# Changing a minibinder against the 3-isopropylmalate dehydratase small subunit

The starting design is a 76-residue helical minibinder that rests its second and third helices against the small subunit of 3-isopropylmalate dehydratase. All structures and binding outcomes here are computational predictions, not experimental observations.

Target sequence: MIRGRAIKYPDNVDTDVIIPARYLKHGSDPEILRGHAMEDLDPLFHQKVRERRIIVAGRNFGCGSSREQAVLALKYSGIELIIAQSFARIFFRNSINLGLPVMEVPEASIIEDNEYLEADLEKGRVYLPERGIELIGTKIPEFMMSILRAGGIVPYLRGMRGCRG

Starting design: MSDFEERFENALNEVEEAIEEHGEEEIIKKFSELLMIFIDAYLQGIDGDTFDDIEARLKKILRRVQKAIREGKAAQ

Predicted structure:
């Protein structure tokens, strides 16, 4: 169960606004990626992520280029989950591979900015306890949950135990 | 056989080849390619029987992948 407050974003948040191409010449440096995540969309992102660990977005989150640095920028910033109405396919795959939890929730628009939520990825449920609302999302298969718990595909395949069970 | 089943079968064969003939880096690469096909099937919501079959086969090859990497020596 992942718990936290929502940072809400619109449809079509692309990888260039998640991490601008001008910062990719540094490869995947955590300090650079963390420091510039969401810079071209939300100048307050760095402040928000100190207290809110869950992104809630509309359709096609992570569209544009297939750069893994977009996933890493959000992960290194402290984001623990992205909920969206839908994801660009490659961004979803990169998120699983790099150990950043993602969940499709068709009615994600119901979640309000800064709203507290609890997400059960295995059961495909999102609970909004302040309003007594339960949303149905797409279940994450146990196999993909195992990859996420290990922190990504490389540690998973090397037999590393996950930091969270 | 669906397009996902054919893509999955081909990628699965490449993982098996990597286990027997290559080291950890190539095994991880080929398994990651196989995993991408599985995630695509999941995202597209393919037929449930087909999805269950590829998931079961994925779990089966995964055990061989983890064993090969853990032992660190694909060739003797």

Along binder helix 2, Ile28, Phe31, Leu35, Phe38, Ile39 and Tyr42 cover a hydrophobic target surface that includes Phe92, Phe143, Met144, Ile153 and Leu157. Helix 3 also meets target Phe143 and Leu157. At the edges, binder Glu24 and Asp40 form salt bridges with target Arg158 and Arg93, respectively.

Each variant is compared with the parent sequence, the best design up to that point.

## F38W and I69A

Which way does predicted affinity move with F38W and I69A?

Result: It stays about level. Binder Trp38 keeps phenylalanine's contacts with target Phe143 and Met144 and adds Pro141, while Ala69 gives up most of isoleucine's contact with target Leu157 and Arg158. The binder's Asp40 salt bridge also goes. Gains and losses may cancel.

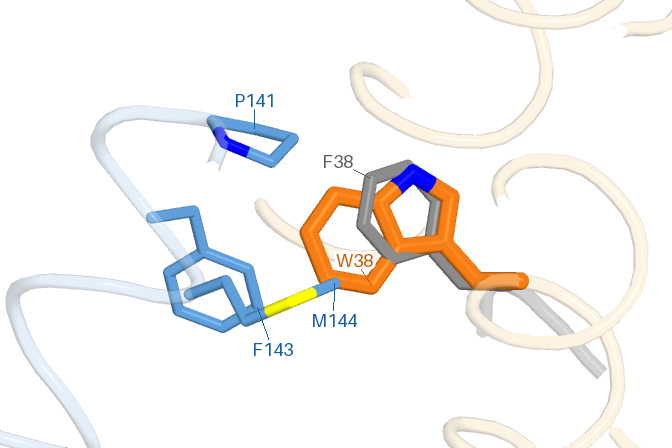
F38W beside target Pro141, Phe143 and Met144, with the old side chain gray, the new one orange and target residues blue. Dashes in these pictures mark polar contacts in a single prediction; some don't hold up in repeat predictions, and the text doesn't count them.

## E55D

Does E55D give better predicted affinity than the parent sequence has?

Result: No, poorer. Glu55 in binder helix 3 grazes target Pro141, whereas the shorter aspartate makes no lasting contact. Reach may matter, though so faint a contact hardly explains the drop.

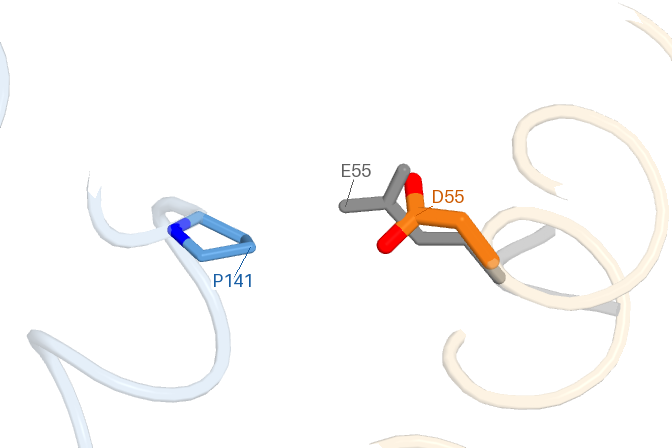
E55D near target Pro141.

## M36E and I39W

With M36E and I39W, is modelled binding increased, decreased or unchanged?

Result: Decreased. Binder Glu36 adds a salt bridge to target Arg93, which methionine only leaned against. Trp39, however, trades isoleucine's contacts with target Arg93 and Ile96 for Pro141, and binder Tyr42 and Leu43 leave target Phe92. The bulky ring may crowd its neighbours, but neither change is tested alone.

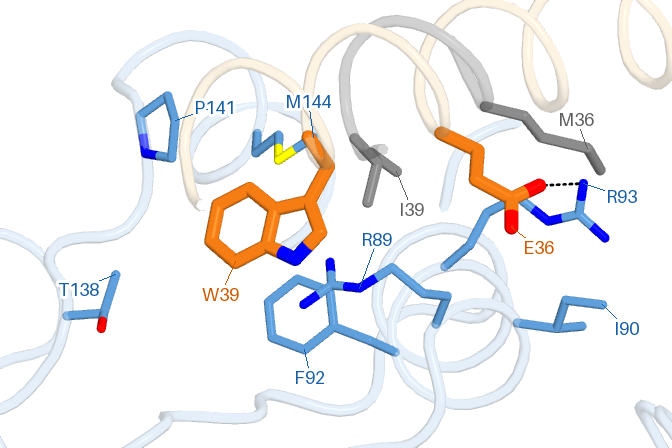
I39W and M36E among target Arg89, Phe92, Arg93, Pro141 and Met144.

## L35F and Q66I

Where do L35F and Q66I take the predicted affinity?

Result: Upward, and this variant becomes the parent sequence. Binder Phe35 retains leucine's contacts with target Phe143, Ile147 and Ile153 and extends to Ile96 and Met144, plausibly filling this hydrophobic patch better. Ile66, like glutamine, only brushes target Tyr156 and Leu157, but nearby binder Arg70 gains hydrogen bonds to their backbone. Either change could contribute.

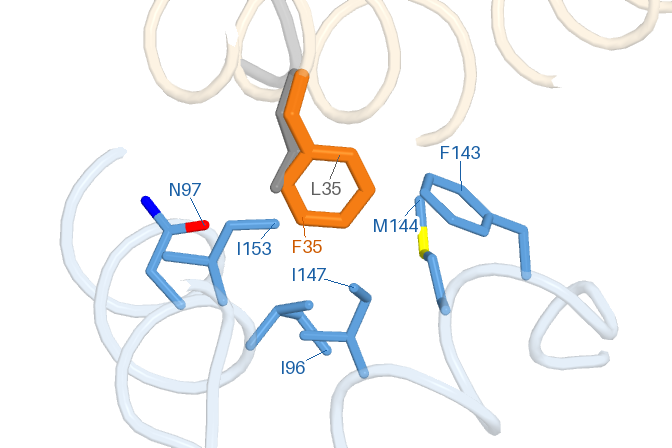
L35F amid target Ile96, Phe143, Met144, Ile147 and Ile153.

## I66L

Is I66L expected to improve on the parent's affinity?

Result: No, it is about equal. Binder Leu66 sits more firmly on target Leu157, but binder Val65 loses that same contact, suggesting that the packing is merely redistributed.

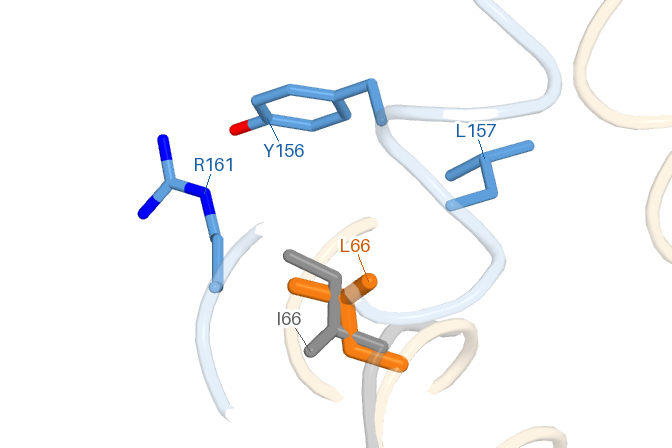
I66L beside target Tyr156, Leu157 and Arg161.

## L43W and F51M

How would you classify the computed effect of L43W and F51M on binding?

Result: Decreased. Binder Trp43 meets target Arg89 and Phe92 just as leucine does, while Met51 loses phenylalanine's contact with target Pro141. Aromatic rings pack well against proline, so that loss is a plausible cause, although tryptophan's bulk could also matter.

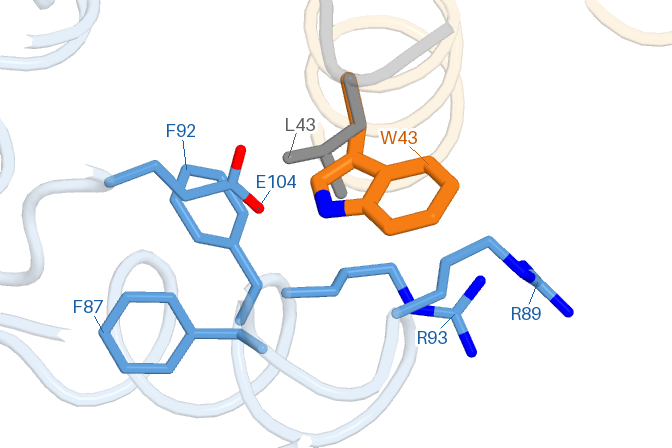
L43W near target Arg89, Phe92 and Glu104.

## F51K and K59R

In which direction do F51K and K59R shift predicted affinity?

Result: Downward. Where binder Lys59 makes only glancing contact, arginine forms a salt bridge with target Glu142 and rests on Phe143. Lys51, though, leaves target Pro141. Both variants that replace binder Phe51 fare worse, implicating its ring without isolating it.

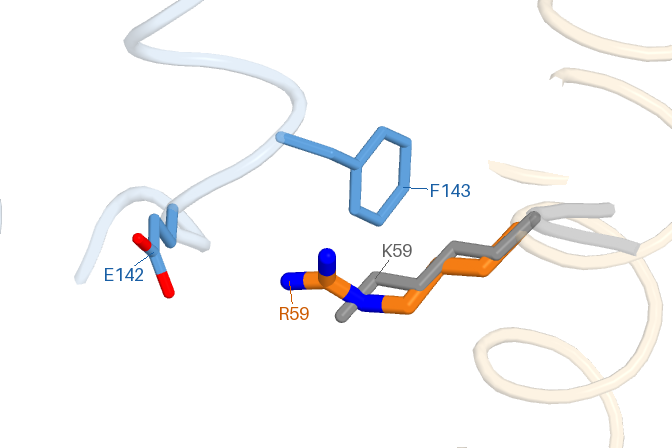
K59R beside target Glu142 and Phe143.

## I28Q

Does I28Q raise modelled affinity above the parent's?

Result: No, it is far poorer. Binder Gln28 still touches target Leu157, but puts a polar amide against a hydrocarbon side chain, which is probably costly. Binder Glu24 also switches its salt bridge from target Arg158 to Arg161, and Val65 slips off target Leu157.

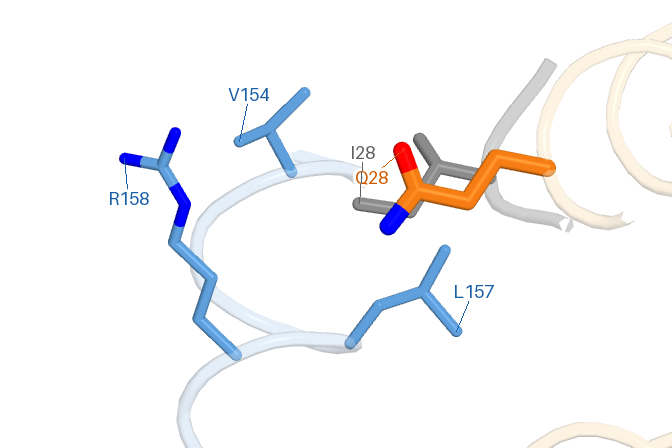
I28Q near target Val154, Leu157 and Arg158.

## L43H and K59M

Do L43H and K59M leave predicted binding increased, decreased or unchanged?

Result: Essentially unchanged. Binder His43 keeps leucine's contacts and adds a hydrogen bond to target Glu104, while Met59 settles on target Phe143. Losses elsewhere, including binder Tyr42 against target Thr138, may offset these gains.

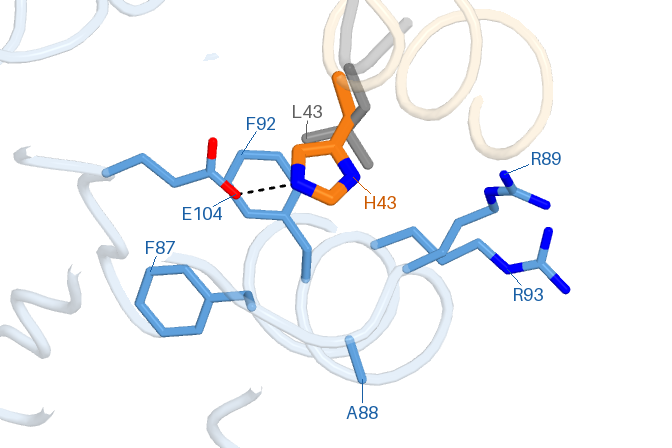
L43H near target Arg89, Phe92 and Glu104.

## I39P and R70M

Which way does computed affinity go with I39P and R70M?

Result: Sharply downward. Binder Pro39 touches the same target residues as isoleucine, but proline lacks a backbone NH and may distort helix 2. Met70 meets target Arg161 and loses arginine's hydrogen bonds to the backbone of target Tyr156 and Leu157. Their separate costs are unknown.

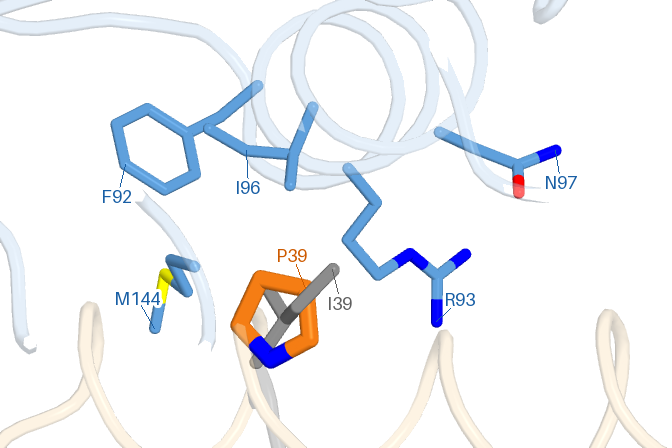
I39P among target Phe92, Arg93, Ile96 and Met144.

## I28H

Does I28H bring better predicted affinity?

Result: No, poorer. Binder His28 contacts target Val154 instead of Leu157, and binder Phe31 loses Leu157 too. As with glutamine, a polar side chain seems ill suited to this hydrophobic spot.

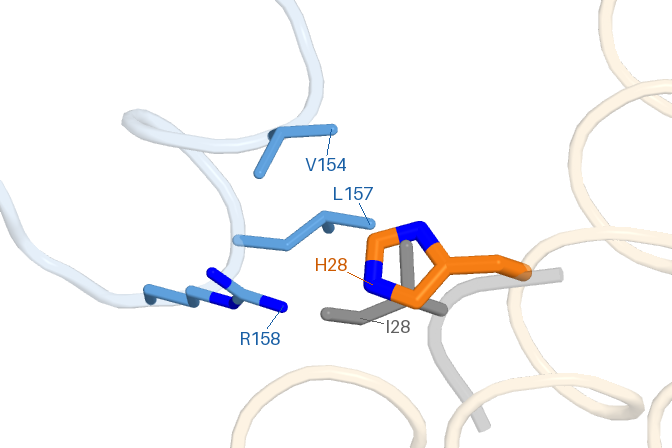
I28H near target Val154, Leu157 and Arg158.

## I39E

How does I39E affect modelled binding?

Result: It is about unchanged. Binder Glu39 stays against target Arg93 and Met144 but releases Phe92 and Ile96. The positive arginine nearby may make an acid tolerable, though no salt bridge appears. Any trouble with tryptophan or proline here is therefore more likely a matter of shape than of hydrophobicity.

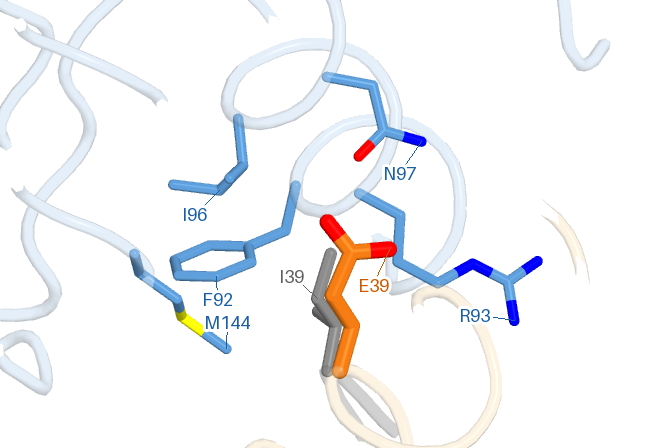
I39E among target Phe92, Arg93, Ile96 and Met144.

## L62S

Where does predicted affinity move with L62S?

Result: Upward, making this the new parent sequence. Binder Ser62 keeps leucine's contact with target Phe143 but drops Tyr156. Binder Glu55 and Lys59 now lie against target Phe143, with Glu55 hydrogen bonding to its backbone. The smaller residue may let helix 3 settle closer there, outweighing the loss of binder Arg70's hydrogen bonds.

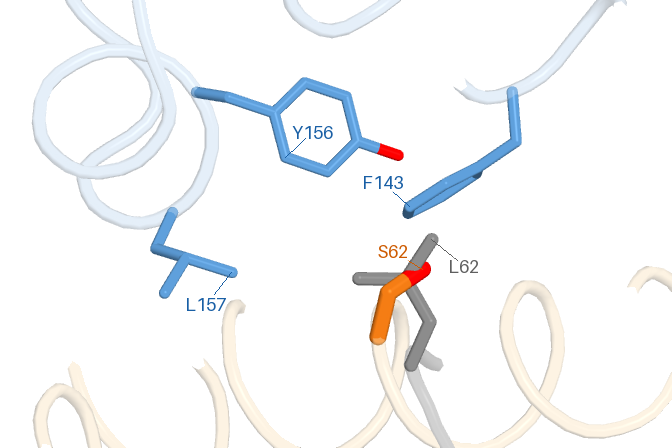
L62S near target Phe143, Tyr156 and Leu157.

## Y42F

Does Y42F give better computed affinity than the parent has?

Result: No, about equal. Binder Phe42 loses tyrosine's hydrogen bond to the backbone of target Lys139 but still meets Phe92, Thr138, Pro141 and Met144. The ring apparently matters more than the hydroxyl.

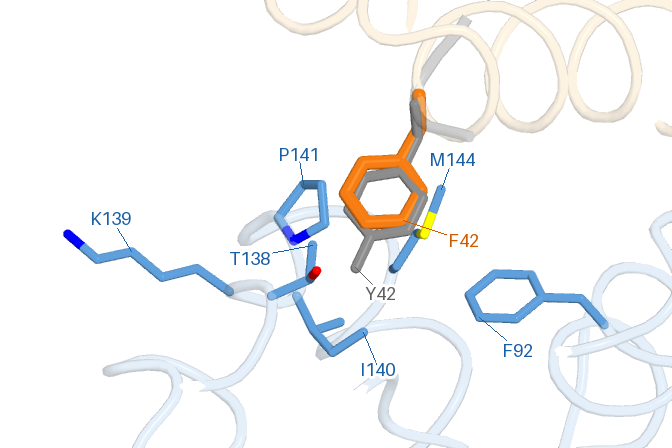
Y42F among target Phe92, Thr138, Lys139, Pro141 and Met144.

## M36L

Is expected binding increased, decreased or unchanged by M36L?

Result: Roughly unchanged. At binder position 36, leucine and methionine both lie against target Arg93, whose hydrocarbon stem probably suits either.

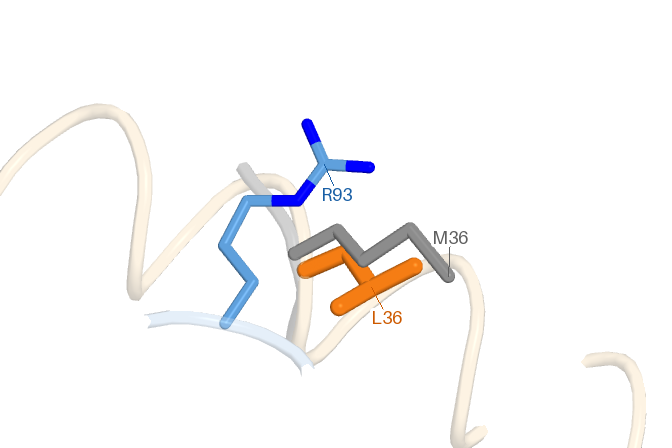
M36L beside target Arg93.

## E20A and L58I

Which way do E20A and L58I move predicted affinity?

Result: It stays about where it is. Neither residue at position 20, in binder helix 1, engages the target, and binder Ile58 preserves leucine's hydrophobic contact with target Phe143.

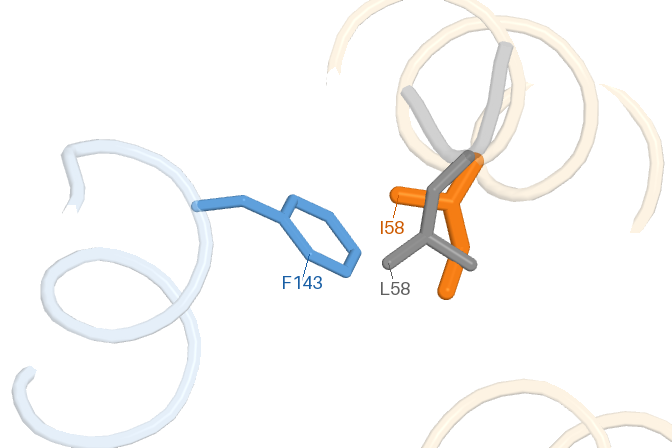
L58I beside target Phe143.

## I46V

Does I46V improve modelled affinity?

Result: No, it is about equal. This binder loop position has no sustained target contact before or after. Elsewhere, binder Lys73 approaches the similarly charged target Arg158 without evident cost.

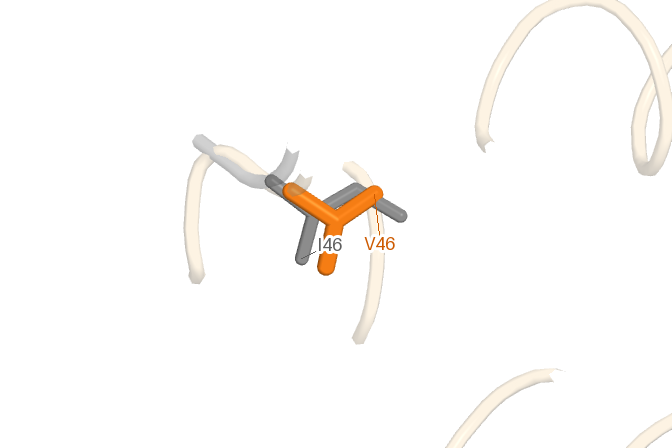
I46V, with no target residue close enough to draw.

## N13A

How would you classify the predicted effect of N13A on binding?

Result: About unchanged. In binder helix 1, neither Asn13 nor its alanine replacement holds a contact with the target.

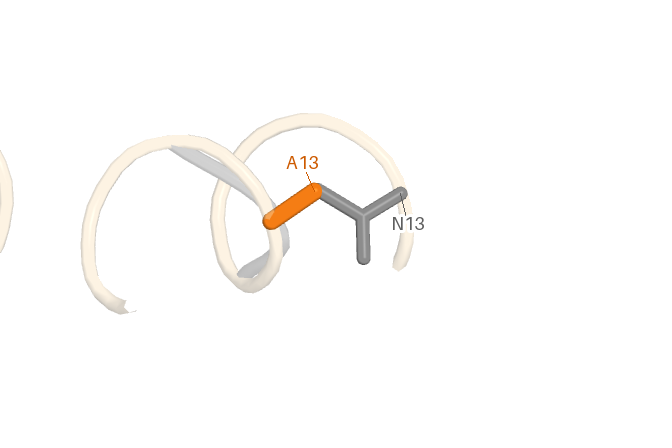
N13A, with no target residue near enough to show.

## What this target wants from a binder

The best design carries L35F, Q66I and L62S. It is predicted to bind far better than the starting design, and its interface is modelled with confidence.

Final design: MSDFEERFENALNEVEEAIEEHGEEEIIKKFSELFMIFIDAYLQGIDGDTFDDIEARLKKISRRVIKAIREGKAAQ

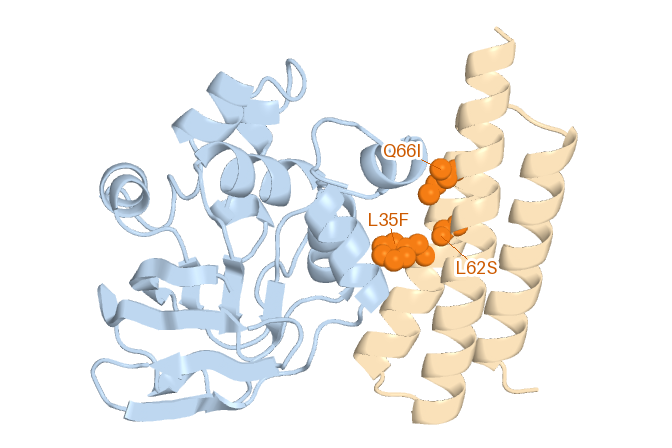
The final complex, with the target pale blue, the binder pale orange and side chains that differ from the start as orange spheres.

The predictions favor a hydrophobic face on binder helix 2: Ile28 against target Leu157, Phe31 and Phe35 against target Phe143 and Ile153, and aromatic rings at 38 and 42 beside target Pro141 and Met144. Support for Phe35 comes only in combination with Ile66, where leucine serves about equally.

On helix 3, they favor Phe51 against target Pro141, the reach of Glu55, and a small residue at 62 beside target Phe143. Position 58 accepts leucine or isoleucine, while Val65, Ile66 and Ile69 help cover target Leu157. At the rim, binder Glu24, Asp40 and Lys59 pair with target Arg158, Arg89 and Glu142, respectively, though adding a salt bridge or hydrogen bond does not ensure a predicted gain.

The clearest things to avoid are polar residues at binder position 28 and aspartate at 55. Paired changes also caution against replacing Phe51 or placing tryptophan or proline at 39, a position that nonetheless tolerates glutamate.